# Interface changes in a minibinder designed against YjbR

Target, the YjbR protein from Promicromonosporaceae: MATYDDVARLALALPETTEGMSWRHRAWSVAGKSFAWERPFSKADIKRFGDEPVPAGPILGVMVDDLGDKEAVLAEARPGYFTIPHFNGFPAVLVQLDVVSDADLREALVDAWLAKAPSDLAERHADELG

Starting design, a 67-residue minibinder: SKLAKLGFSEEDYESEEGRRRIVDSVLSRLKEKGIKLSEEQEKALRRQAEGEEDFDIQIIEWFIEQI

Structure prediction before any mutation:
Amino acid sequence: MATYDDVARLALALPETTEGMSWRHRAWSVAGKSFAWERPFSKADIKRFGDEPVPAGPILGVMVDDLGDKEAVLAEARPGYFTIPHFNGFPAVLVQLDVVSDADLREALVDAWLAKAPSDLAERHADELG
Amino acid sequence: SKLAKLGFSEEDYESEEGRRRIVDSVLSRLKEKGIKLSEEQEKALRRQAEGEEDFDIQIIEWFIEQI
Repeated sequence: MATYDDVARLALALPETTEGMSWRHRAWSVAGKSFAWERPFSKADIKRFGDEPVPAGPILGVMVDDLGDKEAVLAEARPGYFTIPHFNGFPAVLVQLDVVSDADLREALVDAWLAKAPSDLAERHADELG
Repeated sequence: SKLAKLGFSEEDYESEEGRRRIVDSVLSRLKEKGIKLSEEQEKALRRQAEGEEDFDIQIIEWFIEQI
């Protein structure tokens, strides 16, 4: 089980990453682009689950590179990875921090950072982060 | 913030009417640039102006980044 503070520690270890507030929630950015953020469910999100179980505990949003990568990541069916209808058409996935493995969380943050970092910065660090 | 670059404040973002103005501005600018959104993407953006607790600044900002 990971916390938002664990996410902050992992994200801030990534090159040139900053932490800020983005609409009442922490977000982590590189070169002015957010790649991960605290994303608790809204009442509308909960309604959209209907009779299905709502993922419990802290929820993290992370960017992916494009909609194809989003589909591929979700198809792997890793524990704690999911999306919601509100995110349809948006290249991001949600991560249930109480369920995701430490290795998968680290990979999700590295991949999100790589998706948003300027290409020269990403190229310099891709092997060491991968 | 990316909202400020379009002439909007966080206060505009707090209200449904303000979010509608933001969404309309983003859609207009994407159209002016010839950027076509899928039906799914347009719905995602328009949903940001529906309801008091049914919006994500990260979604709006991502669409602004596409302009």

The target site combines aromatic residues (Trp23, Trp37, Phe87 and Phe90) with basic ones (Lys33, Arg39, Arg48 and Lys116). In the starting design, binder helix 3 lies along the target loop from Pro85 to Pro91, and the following binder loop presents acidic side chains to the two arginines. Helix 4 crosses the aromatic residues, while helix 1 meets target Trp23.

All structures and outcomes here come from computed predictions of the interface, and none is measured. Each mutant is built on and compared with the working design, the best sequence up to that point.

## Helices 3 and 4 at the aromatic surface

Gln41His + Ile59Gly scores far below the starting design. Binder Ile59 rests against target Phe87 and Phe90, whereas glycine only grazes Phe90. His41 contacts target Leu67 in place of Gly89. Removing a hydrophobic side chain probably leaves a gap beside the rings, and glycine may also loosen helix 4, although the two changes are not tested separately.

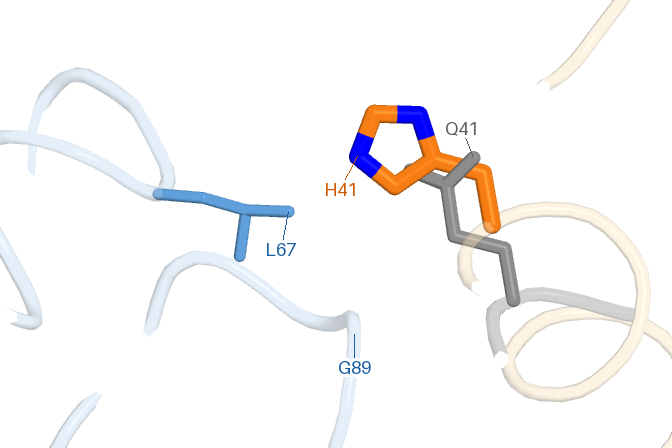
Binder Gln41His is shown with the old side chain in gray, the new one in orange, and target Leu67 and Gly89 in blue. These views use one predicted model apiece and draw its polar contacts as dashes; some don't hold up in repeat predictions, and the text doesn't count them.

Ile57Asp + Gln58Ile + Glu65Trp underperforms in silico. Asp57 adds hydrogen bonds to target Ser22 and the Trp23 backbone. However, Ile58 cannot make the glutamine's hydrogen bond to target Ser22, and Trp65 gives up the salt bridge to target Lys116. The new bonds apparently do not repay these losses.

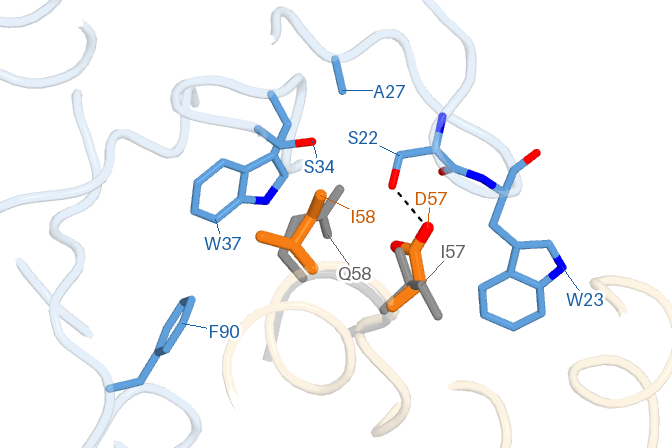
Binder Gln58Ile and Ile57Asp are shown with target Ser22, Trp23 and Trp37.

Glu14Ala + Gln48His + Gln58Trp is expected to be a much weaker binder. Ala14 loses contact with target Trp23. His48 and Trp58 still touch the target, but the glutamines' hydrogen bonds to target His86 and Ser22 disappear, as does the bond from binder Asp56 to that histidine. Added bulk seems a poor substitute for these polar contacts.

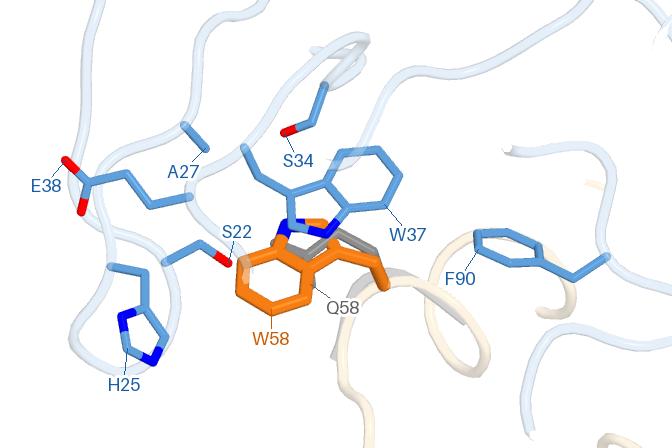
Binder Gln58Trp appears among target Ser22, His25 and Trp37.

Glu14Pro + Asp56Tyr + Glu65Val is predicted to be very harmful. The binder cannot be placed reliably, so its new contacts are unknown. The changes remove the carboxylates that pair with target Arg39 and Lys116 and put a proline in helix 1, any of which could contribute.

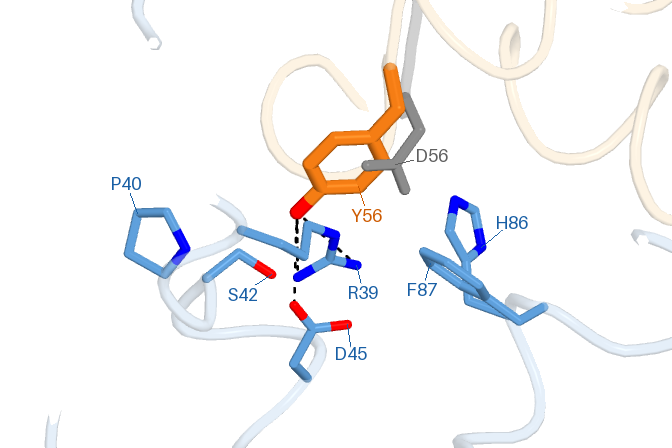
Binder Asp56Tyr is shown with target Arg39, His86 and Phe87.

Gln41Asp + Gln48Leu also falls far below the starting design. Asp41 lacks the glutamine's contact with target Gly89, and Leu48 touches target His86 without hydrogen bonding. Binder Glu40 and Arg47 lose packing against the same loop, suggesting a looser fit along helix 3.

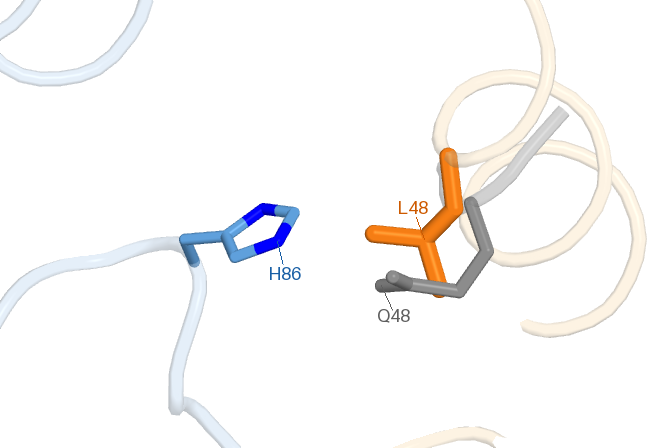
Binder Gln48Leu is shown beside target His86.

Ala44Arg + Phe55Trp + Ile59Thr underperforms by a wide margin in silico. Binder Arg44 only brushes target Pro85 and Asn88, and Trp55 keeps the existing contact with target Trp23. The smaller, more polar Thr59 retains target Phe90 but loses Phe87, while binder Gln48 loses its hydrogen bond to target His86. Both losses are plausible causes.

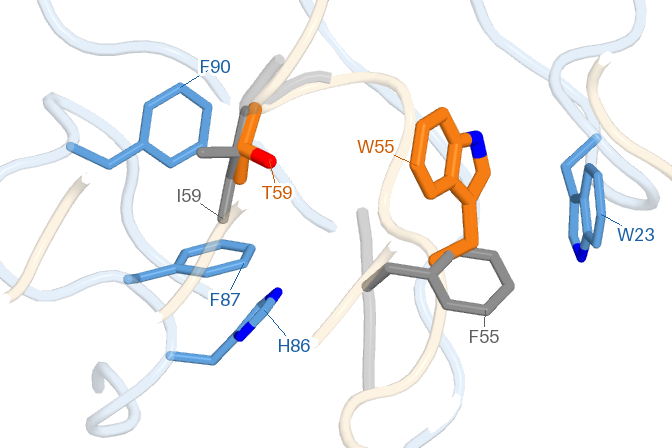
Binder Ile59Thr and Phe55Trp appear with target Trp23, His86, Phe87 and Phe90.

## Around target Trp23 and the Asn88–Phe90 segment

Glu40Ile + Ile57Pro outperforms the starting design in silico and becomes the working design. Ile40 touches target Asn88 and Gly89 more lightly than the glutamate does, and Pro57 keeps target Trp23 but not Ser22. Elsewhere, binder Glu10 reaches target Trp23, and binder Arg47 gains hydrogen bonds to the target backbone at His86 and Asn88. Proline is often tolerated at the start of a helix, as here, and the gain may come from a small adjustment in how the binder sits.

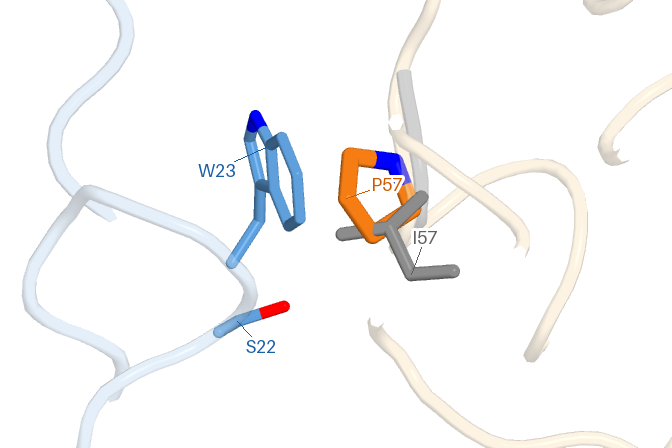
Binder Ile57Pro is shown with target Ser22 and Trp23.

Lys2Leu + Tyr13Ser + Ala44Leu scores above the working design, and all three changes are carried forward. Binder Ala44 hardly reaches target Asn88, whereas leucine extends from helix 3 onto target Gly89 and Phe90. Leu2 and Ser13 make no consistent contact in this model, but binder Leu3 now meets target Trp23 and binder Glu10 forms a salt bridge with target Arg24. The nonpolar packing of Leu44 is a likely contributor, though no mutant isolates it.

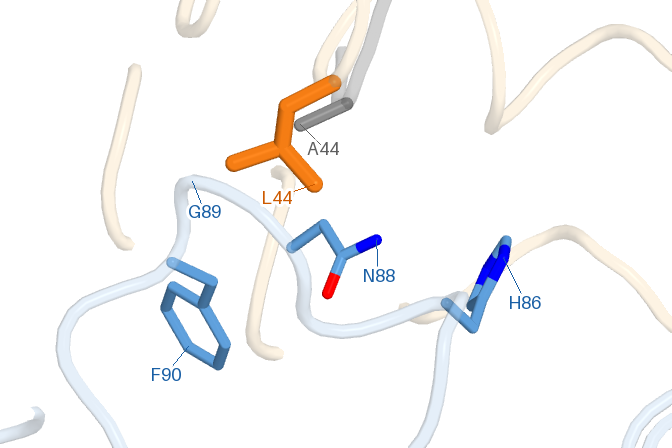
Binder Ala44Leu appears with target His86, Asn88, Gly89 and Phe90.

## The acidic loop and the start of helix 4

Glu39Pro + Glu53Asp scores about level with the working design and is not retained. Binder position 39 has no lasting contact in either form. Asp53 keeps the backbone hydrogen bond to target Ser42 and rests on target Ala44, but loses the glutamate's bonds to the target backbone at Lys43 and Ala44. Those bonds appear dispensable.

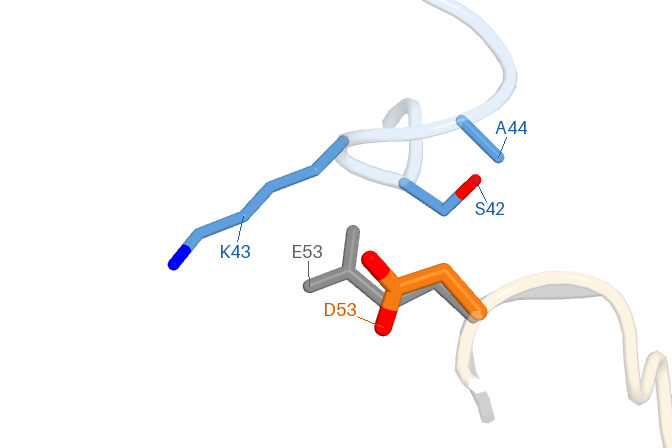
Binder Glu53Asp is shown with target Ser42, Lys43 and Ala44.

Arg20Gln + Glu53Asp + Glu61Asp is expected to be a stronger binder and becomes the working design. Binder positions 20 and 61 do not engage the target before or after. Asp53 only skims target Ser42, Lys43 and Ala44, and binder Glu10 loses its salt bridge to target Arg24. The contacts do not explain this gain.

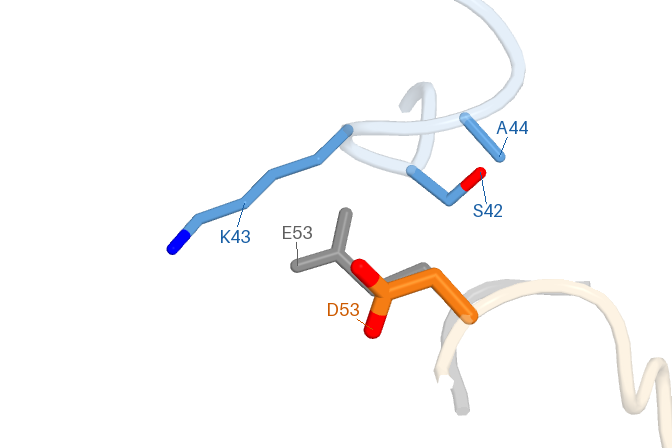
Target Ser42, Lys43 and Ala44 are drawn around this mutant's Glu53Asp change.

Lys5Arg + Asp24Asn + Pro57Ile is predicted to be harmless but no improvement, so the working design stands. Binder positions 5 and 24 stay clear of the target, and Ile57 lies against target Trp23 as proline does. Either residue seems acceptable, which cautions against crediting proline for the earlier gain.

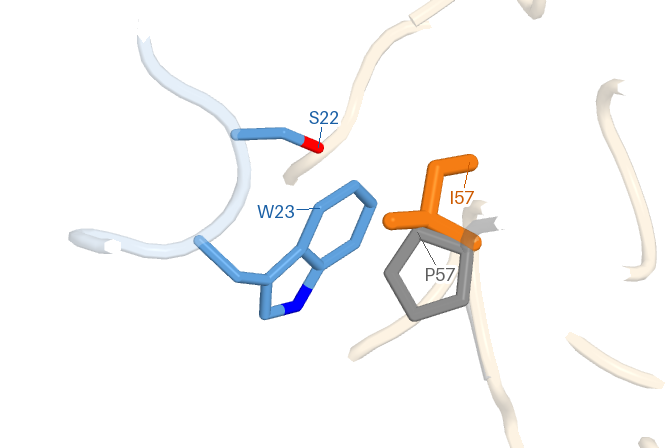
Binder Pro57Ile appears beside target Ser22 and Trp23.

## Along the target's His86 loop

Ser1Ile + Arg47Glu + Gln58Leu scores far below the working design. Glu47 loses the arginine's packing against target His86, and Leu58 keeps target Trp37 but cannot hydrogen bond to Ser22. New contacts from binder Ile1 to target Ser22 and Trp23 do not compensate. As with isoleucine and tryptophan at position 58, the missing amide may be part of the cost.

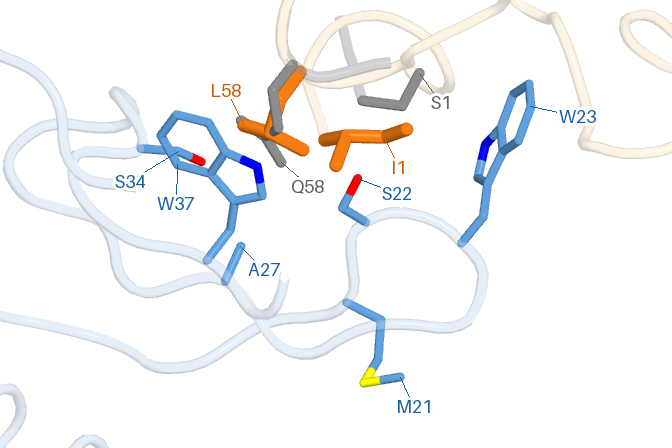
Binder Gln58Leu and Ser1Ile are shown with target Ser22, Trp23 and Trp37.

Arg47Ala + Asp53Gln is predicted to be harmful. Gln53 is as loosely engaged as the aspartate, while Ala47 scarcely reaches target His86. The result points to the long arginine side chain as a useful packing surface for that ring.

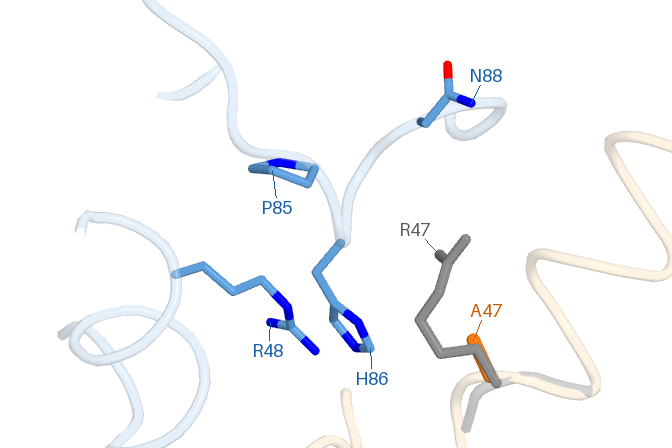
Binder Arg47Ala appears with target Arg48, Pro85, His86 and Asn88.

Ile40Leu + Gln41Glu + Leu44Lys is expected to bind much more weakly. In the working design, Ile40 contacts target Asn88 and Leu44 covers target Gly89 and Phe90. In the mutant, all three changed positions disengage and the binder shifts, losing the contacts of its Arg47 and Gln48 with target His86 and the salt bridge from its Asp54 to target Arg48. Charged side chains probably suit the uncharged surface at target Gly89 and Phe90 poorly.

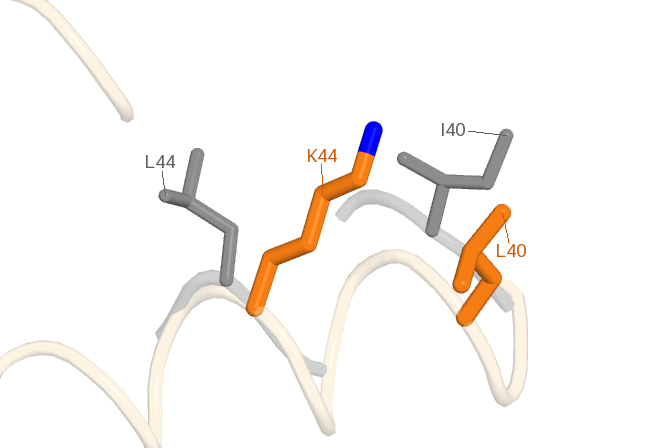
Binder Leu44Lys and Ile40Leu are shown with the old binder overlaid on the new pose and no target residue near enough to draw.

Ile40Thr + Asp53Phe underperforms the working design in silico. Thr40 retains only a light touch on target Asn88 and Gly89. Phe53 settles against target Arg48 and His86, but binder Asp54 loses its salt bridge to the former, and both it and binder Arg47 lose packing against the latter. The new ring may displace more useful interactions than it supplies.

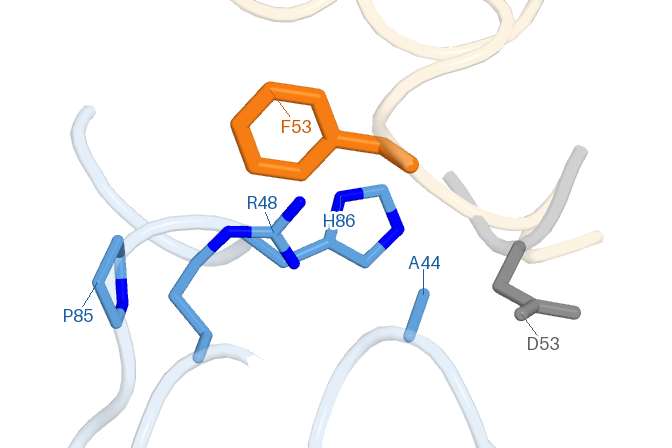
Binder Asp53Phe is shown with target Arg48, Pro85 and His86, with the old binder overlaid on the new pose.

Ser1Val + Arg47Thr + Ile59Met is predicted to be strongly harmful. Val1 reaches target Ser22 and Trp23, and Met59 adds target His86 to the contacts with Phe87 and Phe90. However, Thr47 has little contact with that histidine, binder Gln48 loses its hydrogen bond to it, and binder Leu44 leaves target Gly89. The shorter residue at 47, crowding by methionine, or both may unsettle helix 3.

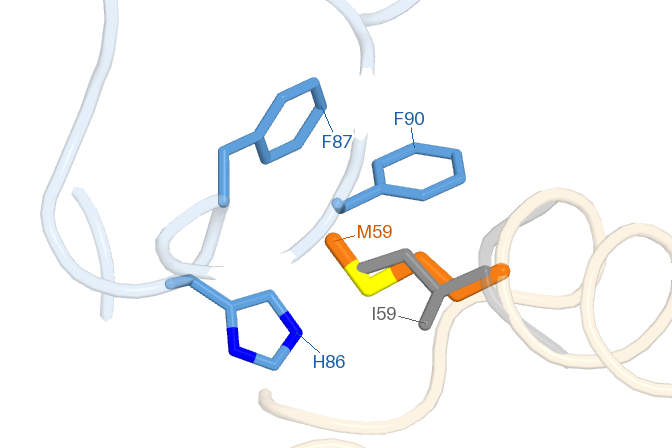
Binder Ile59Met appears with target His86, Phe87 and Phe90.

Glu10Phe + Arg47Tyr scores below the working design. Phe10 still contacts target Trp23 and Tyr47 still contacts target His86, so the contacts offer no clear explanation. Arginine's flexibility or hydrogen-bonding ability may matter beyond simple packing, but the change at position 10 could equally be responsible.

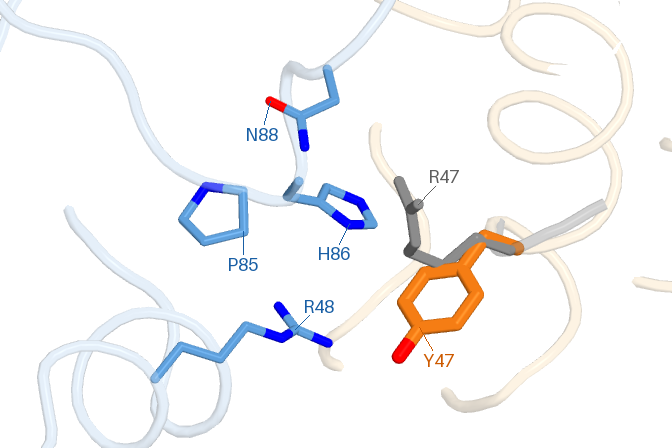
Binder Arg47Tyr is shown with target Arg48, Pro85, His86 and Asn88.

## The complete interface

The best design overall carries Lys2Leu + Tyr13Ser + Arg20Gln + Glu40Ile + Ala44Leu + Glu53Asp + Ile57Pro + Glu61Asp. It scores far above the starting design, and its interface is predicted with confidence.

Final sequence: SLLAKLGFSEEDSESEEGRQRIVDSVLSRLKEKGIKLSEIQEKLLRRQAEGEDDFDPQIIDWFIEQI

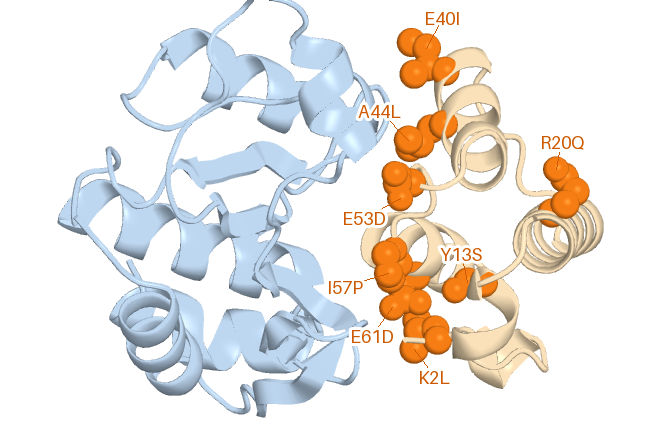
The whole final complex is shown with the target in pale blue, the binder in pale orange, and side chains that differ from the start as orange spheres.

Because every mutant combines changes, the preferences at single positions are inferences. The predictions favor nonpolar side chains along the target loop: binder Ile59 against target Phe87 and Phe90, Leu44 against target Gly89 and Phe90, and Ile40 beside target Asn88. Binder Trp62, which is never varied, covers target Met63, Phe90 and Pro91. Binder Glu10, Ser13, Phe55 and Pro57 surround target Trp23 in the final model, and isoleucine appears to serve as well as proline at 57.

Around this packing, the predictions favor specific polar partners. These are glutamines at binder positions 48 and 58 to hydrogen bond with target His86 and Ser22, arginine at 47 to lie against the same histidine, and acids at 54, 56 and 65 to pair with target Arg48, Arg39 and Lys116, respectively. They disfavor designs that replace binder Arg47 or Ile59, put charges at 41 and 44, or trade the glutamine hydrogen bonds and these salt bridges for hydrophobic bulk.